# Sequence changes in a minibinder against bacterial D-aminoacyl-tRNA deacylase

Target, bacterial D-aminoacyl-tRNA deacylase: MKALVQRVSEASVTVEAESYHAAIGPGLCVLLGVEQGDTSEDAAWIAGKLARLRIFRDDEDRMNRSVQDISGEILLISQFTLAGDCRKGNRPSFVRAAPPELGAPLYEEVASHLREKYALPVKMGRFGAMMQVALINDGPVTLMVERTPGS

Starting minibinder: GLDYFIMGVIASPSEDGKTITVILFLAVYDKETDDYVEKELTLEVTKKTKLPGLEIELLDDKGRFRLIDKILG

Backbone model:
């Protein structure tokens, strides 16, 4: 399971086909790629990492605070293409993305862990939809968080 | 047209601080294999760059940026 994490001062998602819009203030915009062989343990691990990453600045301008410490929000967006593997070679292999019947429940499980175990506000995209994501990267801080499926 | 998605964006200030070096990790649809192929593209952004499905704007000399992209979820 892979998560592309951006520290944001604001982020939003729009799904024009559904007249859907969601927005956050200071926090994380997370693009989540669910992979074949991902489990509920992988979802729990990723949620824990997202909640505890110390990438927000303290009063001394050092990155010592988590999204929890700043009472921030998370915008959690599914992206199946993020499940790609950047292997060395003349033909990079693209994507062992989980099928929708696995991917959608695990995407919801990550959100449930963030809300229930870590008490974080989570706004969601729409699984399987074409979405427009807009953000201000407040850093820049961009990180890839990964867990090998079935670890 | 070329069908693609942005998988990730890495932005860093250039050595002189006048531009942002932007690395795009793309998923490009390959019609011959009916699958997506990963591509990496490097851009130098002086102020604003607009591509189909992607807008990037440098906001200050600290390297903060605005990003607008289209994502298939």
């Amino acid at each position: 399971m892979k998560a592309l994490v951006q520290r944001v001062s604001e982020a939003s998602v729009t799904v024009e086909a559904e007249s859907y819009h969601a927005a956050i203030g200071p926090g994380l915009c997370v693009l989540l790629g669910v992979e074949q062989g991902d489990t509920s343990e992988d979802a729990a691990w990723i949620a824990g990492k997202l909640a505890r990453l110390r990438i927000f600045r303290d009063d001394e301008d050092r990155m010592n605070r988590s999204v929890q410490d700043i009472s921030g929000e998370i915008l959690l967006i599914s992206q199946f293409t993020l499940a790609g593997d950047c292997r060395k070679g003349n033909r990079p292999s693209f994507v062992r993305a989980a099928p929708p019947e696995l991917g959608a429940p695990l995407y919801e499980e990550v959100a449930s862990h963030l809300r229930e175990k870590y008490a974080l506000p989570v706004k969601m995209g729409r699984f399987g939809a074409m979405m427009q994501v807009a953000l201000i990267n407040d850093g820049p801080v961009t990180l890839m968080v990964e867990r090998t499926p079935g670890s | 047209g070329l069908d693609y998605f942005i998988m990730g964006v890495i932005a860093s200030p250039s050595e002189d601080g006048k531009t942002i070096t932007v690395i795009l990790f793309l998923a490009v649809y390959d019609k011959e294999t009916d699958d997506y192929v990963e591509k990496e593209l490097t851009l130098e952004v002086t102020k604003k760059t607009k591509l189909p499905g992607l807008e990037i704007e440098l906001l200050d000399d600290k390297g903060r940026f605005r990003l607008i992209d289209k994502i298939l979820g």

All structures and binding outcomes described here are computational predictions, not experimental measurements.

## F5L + D69V

The candidate carrying F5L + D69V ranks far higher than the starting design and becomes the parent sequence. In the binder's first strand, F5 lies against target T81 and M130, whereas the smaller L5 only grazes M130. In the sixth strand, V69 keeps the backbone hydrogen bonding that D69 has with target V133.

Elsewhere, binder M7, I10 and K70 gain contact with target F80, L4 and M130, respectively. Binder L59 leaves target I136, and binder I71 leaves target L31 and I77. Leucine may let the first strand settle more comfortably, and valine suits a β-strand better than aspartate does, but this candidate cannot separate the two effects.

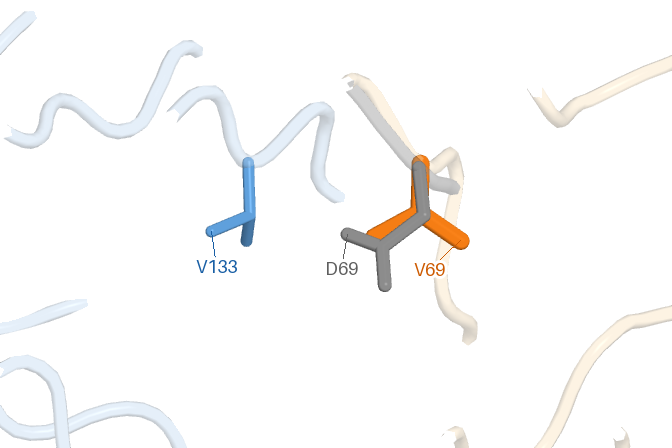
D69V beside target V133, with the old side chain in gray, the new one in orange and target residues in blue. Each close-up shows one of several predicted models, with close polar atoms joined by dashes; the text counts only contacts that most of the models share.

## R64M + K70R

With R64M + K70R, the design ranks far lower than the parent sequence, and neither change is kept. Binder R64 sits in a loop that brushes target I136, N137, G139 and P140, while K70, in the sixth strand, rests against target M130. The candidate has no reliably predicted placement, so its contacts cannot be read. Losing the loop's charge or putting a broader guanidinium group beside M130 could each be responsible.

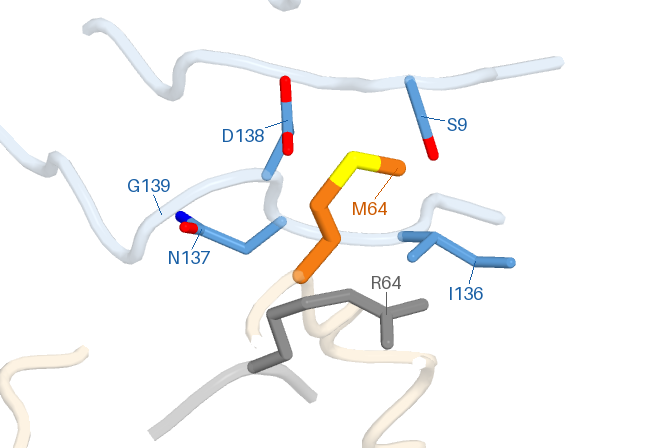
R64M, with the candidate overlaid on the parent's pose, near target S9, I136, N137, D138 and G139.

## L72K

L72K ranks about level with the parent sequence, which stays in place. At the end of the binder's sixth strand, K72 retains the leucine's contact with target M130 and adds a hydrogen bond to the backbone of target G128. Binder L5 gains contact with M130 as K70 loses it, and binder G63 and R64 engage target N137 and I136. The hydrocarbon stem of lysine can probably stand in for leucine here, with no net benefit from the added polar interaction.

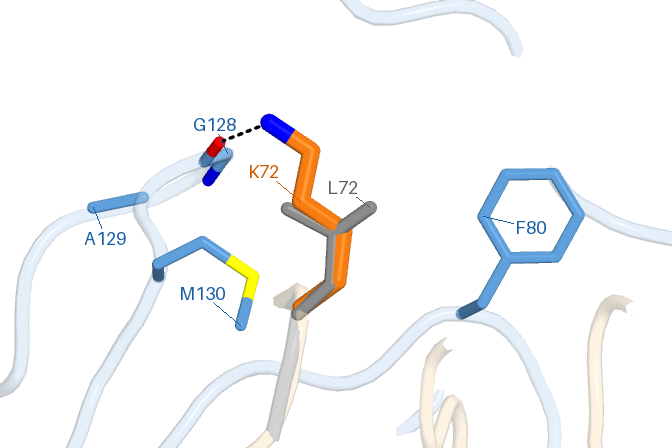
L72K with target F80, G128, A129 and M130.

## I71V + G73P

Combining I71V + G73P gives a candidate that ranks far lower, and it is set aside. In the sixth strand, V71 preserves the backbone pairing with target M131 and makes side-chain contact with M131 and V133. The binder's terminal G73 hydrogen-bonds to target S78 and to the backbones of G128 and A129, whereas P73 merely leans against G128 and M130.

The binder also moves on the target, gaining a contact between its R66 and target I136 while its M7, I10 and E38 lose their packing with target F80, L4 and F94. Proline has no amide hydrogen and a restricted backbone, so disruption of the terminal anchor is a plausible cause, although I71V may contribute.

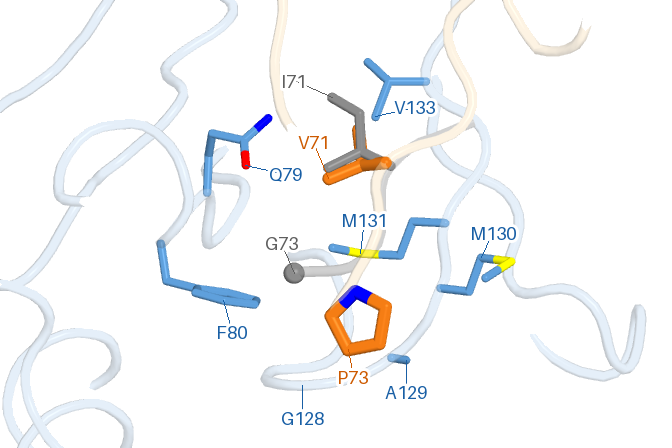
I71V + G73P among target Q79, F80, G128, A129, M130, M131 and V133.

## G8I

G8I ranks lower than the parent sequence and is not retained. G8, in the binder's first strand, makes only glancing contact with target Q79 and F80, while I8 reaches T81 and L82. Binder F25 and I71 gain contact with target F94 and V133, binder K70 trades target M130 for Q132, and binder I10 loses target L4. The added hydrophobic contact does not pay off, perhaps because a branched side chain disturbs the close fit that glycine allows.

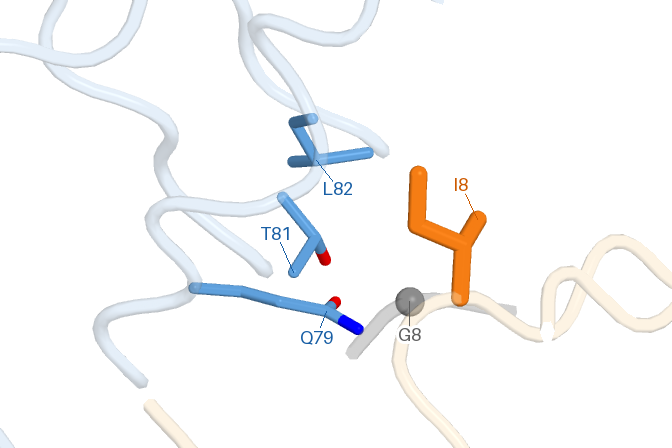
G8I next to target Q79, T81 and L82.

## A27E + E38D

The pair A27E + E38D ranks lower, leaving the parent sequence unchanged. A27, in the binder's second strand, lightly touches target F94, and E27 makes no persistent contact with the target. In the third strand, E38 lies against target S93 and F94 and hydrogen-bonds to their backbones, whereas D38 keeps only the packing with F94. Aspartate may be too short to reach those backbone groups, and a new charge may be unwelcome beside an aromatic ring. The contribution of each change is unresolved.

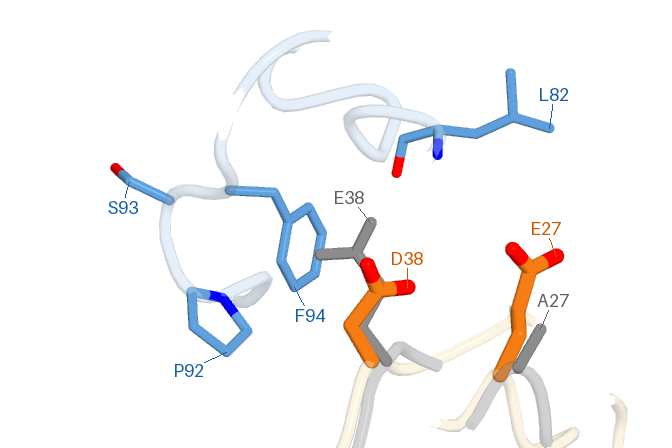
A27E + E38D near target L82, P92, S93 and F94.

## E38D + L67V

A candidate with E38D + L67V also ranks lower and is dropped. Binder D38 again touches target F94 without the hydrogen bonds to S93 and F94. In the sixth strand, V67 keeps both the backbone pairing and the side-chain contact with target L135.

Binder E40 gains a salt bridge with target R91, and binder G63 and F65 gain hydrogen bonds to target N137, while binder I68 loses target A134. E38D is common to this candidate and the previous one, which casts suspicion on the shorter acid without isolating its effect.

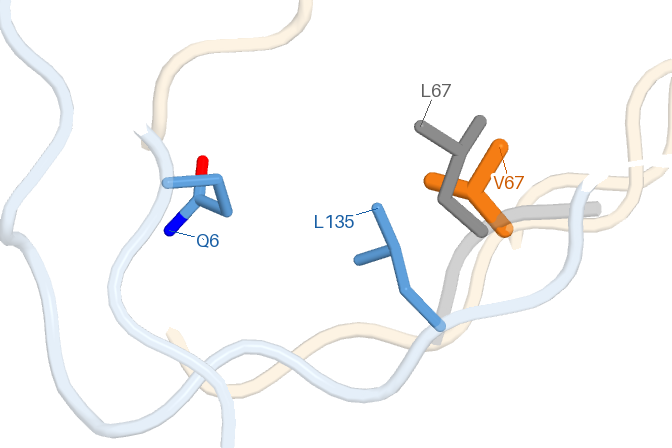
L67V with target Q6 and L135.

## E38F

E38F leaves the ranking essentially unchanged, and the parent sequence keeps its glutamate. Phenylalanine at this third-strand position cannot make the side-chain hydrogen bonds to target S93 and F94, but it nestles against target C86, P92 and F94. Binder R66 also picks up target I136. This target loop appears to accept either a polar group that reaches its backbone or a ring that covers its nonpolar surface.

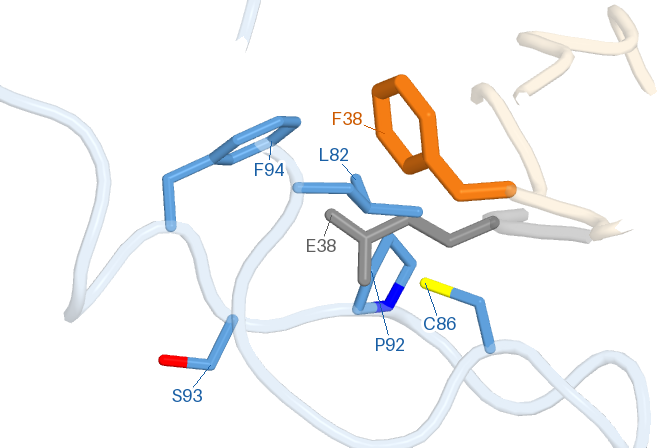
E38F beside target L82, C86, P92, S93 and F94.

## P13A

P13A ranks higher and is carried forward, giving a parent sequence with F5L + D69V + P13A. Both proline and alanine at this position in the binder's first strand contact target P140. The differences appear just before it, where the backbone of binder A11 gains a hydrogen bond to target Q6 and binder S12 comes against target T142. Removing the proline ring probably frees the strand to lie closer to the target.

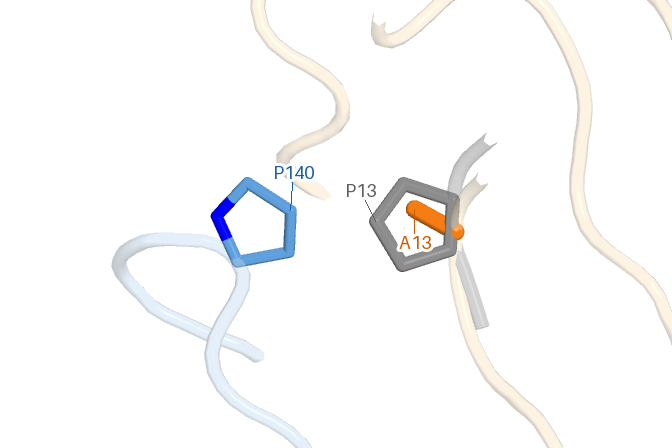
P13A against target P140.

## E38Q + K62N

E38Q + K62N ranks far lower than the new parent sequence and is discarded. In the parent, binder E38 hydrogen-bonds to the target backbone at S93 and F94, and the binder loop residue K62 skims target G139 and P140. The prediction gives no dependable binding arrangement for the candidate. Both changes remove a charge, but phenylalanine has already replaced E38 without penalty, and the contacts do not explain the size of this drop.

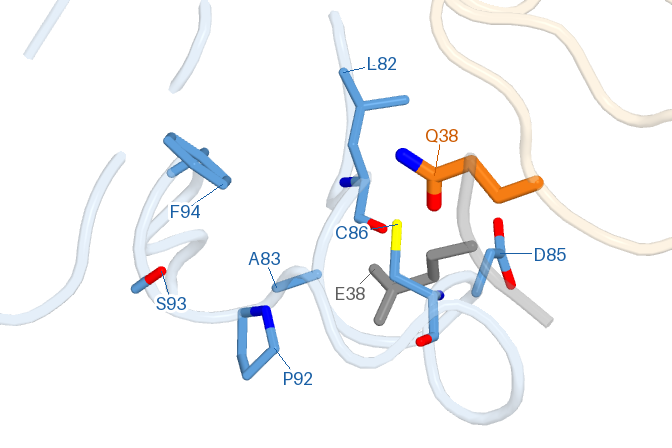
E38Q near target L82, A83, D85, C86, P92, S93 and F94.

## F25I + E38W

There is little difference in rank between F25I + E38W and the parent sequence, so neither change is adopted. F25, in the binder's second strand, spans target T81, L82 and A83, while I25 reaches only L82. Binder W38 gives up the glutamate's hydrogen bonds and lies against target P92 and F94. The bond between binder A11 and target Q6 is lost. The result agrees with tolerance of an aromatic residue at position 38, though opposing effects of the two changes could be cancelling.

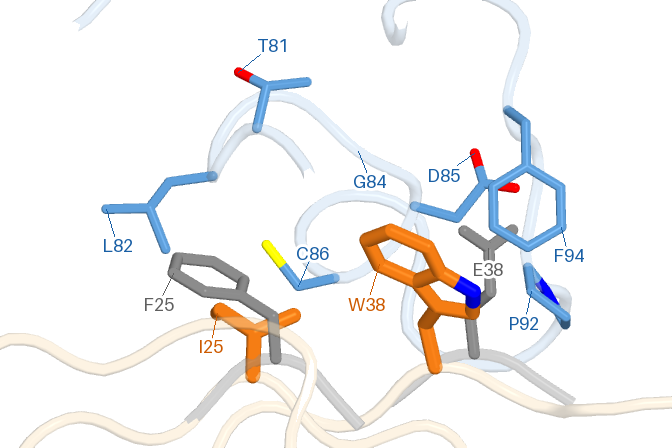
F25I + E38W with target T81, L82, G84, D85, C86, P92 and F94.

## V9A + I71K

Introducing V9A + I71K makes the design rank far lower, and the parent sequence stands. Both positions meet target Q79: V9, in the binder's first strand, through a backbone hydrogen bond, and I71, in the sixth, through packing. I71 also contacts target M131 and pairs with its backbone.

The candidate cannot be placed on the target with confidence. Lysine may bring a charge into a largely nonpolar site, and alanine may weaken the first strand, but neither explanation is tested alone.

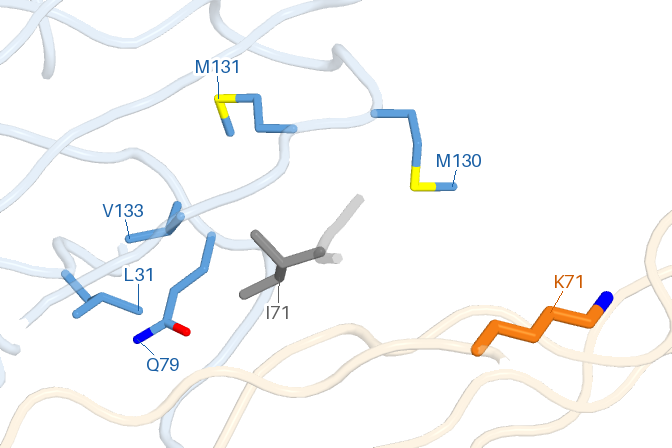
I71K, with the candidate overlaid on the parent's pose, near target L31, Q79, M130, M131 and V133.

## L5F

Restoring the original phenylalanine with L5F ranks far lower, so leucine is retained. L5, in the binder's first strand, only grazes target M130, and F5 finds no lasting target contact as the binder adopts a different position. Binder M7 loses its backbone pairing with target F80, binder A11 its hydrogen bond to target Q6, and binder F25 its contact with target L82.

This single change shows that position 5 matters in the current sequence despite its slight direct contact. The larger ring probably interferes with how the first strand seats. It also suggests that F5L contributes to the first candidate's gain, while the share due to D69V remains unknown.

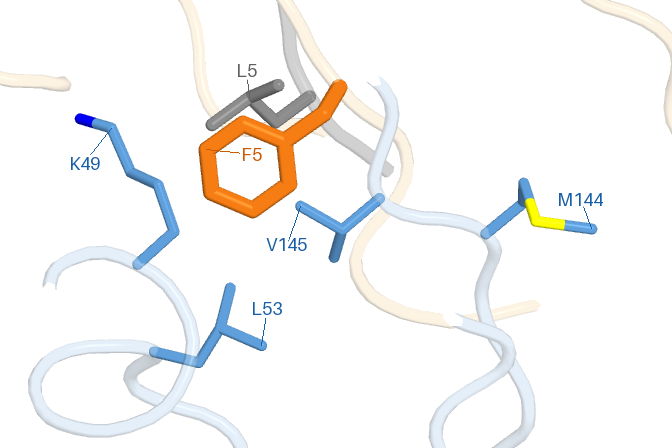
L5F, with the parent binder overlaid on the new pose, shown with target K49, L53, M144 and V145.

## L67Q

L67Q ranks on a par with the parent sequence and is not taken forward. In the binder's sixth strand, Q67 keeps the backbone pairing and side-chain contact with target L135 and adds a hydrogen bond to target Q6. Binder A11 loses its own bond to Q6, and binder F65 gains contact with target P140. Exchanging one Q6 partner for another may explain the neutral result.

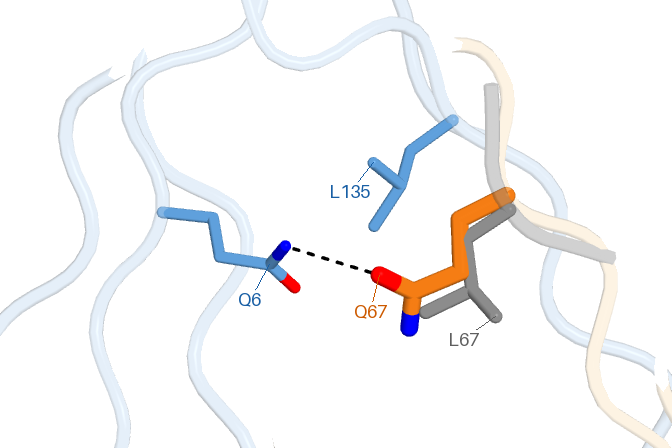
L67Q with target Q6 and L135.

## E40I

With E40I, the rank scarcely moves, and the parent sequence is kept. E40, in the binder's third strand, has only a marginal contact with target G84. I40 rests against target P92, while binder L72 loses contact with target F80. The position seems peripheral enough to accept either an acid or a hydrophobic side chain.

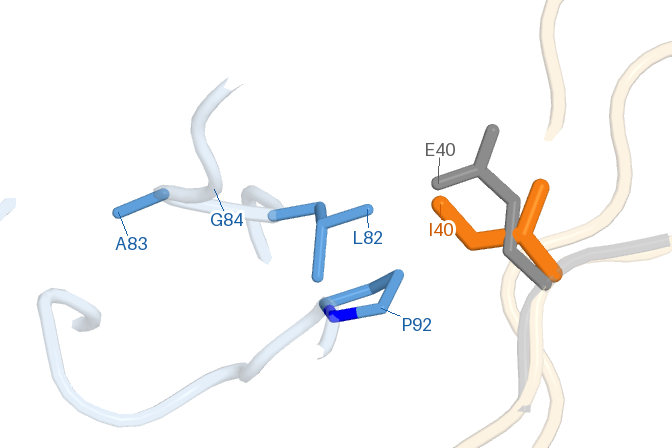
E40I near target L82, A83, G84 and P92.

## F25M + A27P

F25M + A27P ranks lower and is not adopted. Both changes lie in the binder's second strand. The contact of F25 with target T81, L82 and A83 dwindles to a light touch of M25 on L82, and P27 fails to maintain the alanine's contact with target F94. Flexible methionine may cover this surface poorly, and proline may distort the strand, but their effects cannot be separated.

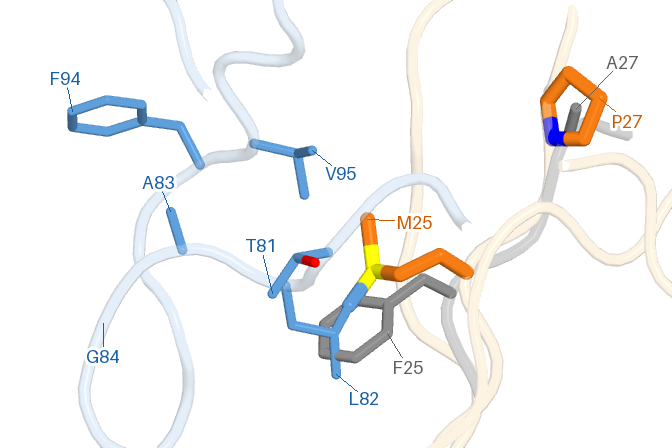
F25M + A27P with target T81, L82, A83, G84, F94 and V95.

## Final design

The best design carries F5L + D69V + P13A. It ranks far higher than the starting design, and its interface is predicted with confidence.

Final minibinder: GLDYLIMGVIASASEDGKTITVILFLAVYDKETDDYVEKELTLEVTKKTKLPGLEIELLDDKGRFRLIVKILG

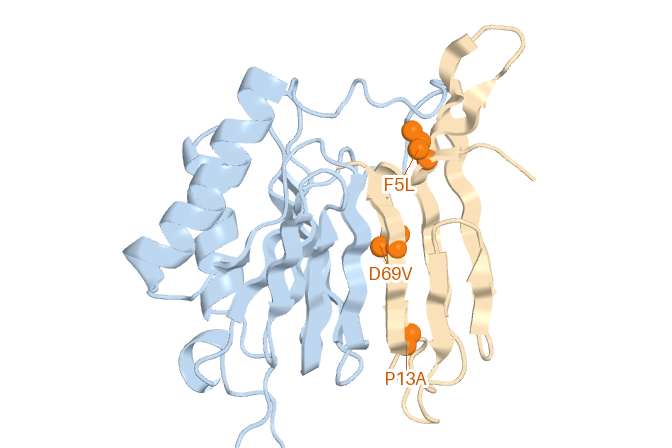
The whole final complex, with the target in pale blue, the binder in pale orange and the side chains that differ from the start as orange spheres.

## What the predictions favor for this target

The predictions favor an interface built on backbone hydrogen bonds. Binder F65, L67, V69 and I71 pair with target N137, L135, V133 and M131, and the terminal G73 bonds to target S78, G128 and A129. Along this stretch, the favored design has hydrophobic residues at 69 and 71 and glycine at 73. Position 67 accepts leucine or glutamine, and position 72 accepts leucine or lysine.

The binder's first strand forms another anchor. M7, V9 and A11 hydrogen-bond to target F80, Q79, and Q6 and T142, respectively, while I10 covers target L4 and M144. Single changes here favor less bulky or less constrained residues: leucine over phenylalanine at 5, glycine over isoleucine at 8, and alanine over proline at 13.

Binder F25, A27 and E38 cover the target loops around L82 and F94. Position 38 accommodates glutamate or an aromatic ring, and position 40 tolerates glutamate or isoleucine.

Besides F5, I8 and P13, the predictions discourage several binder changes seen only in pairs, where blame is uncertain. These include aspartate at 38, glutamate or proline at 27, lysine at 71 and proline at 73, along with the combinations R64M + K70R and E38Q + K62N. Extra side-chain contacts alone do not reliably raise the rank, and the favored sequences appear to be those that let both anchoring strands lie closely against the target.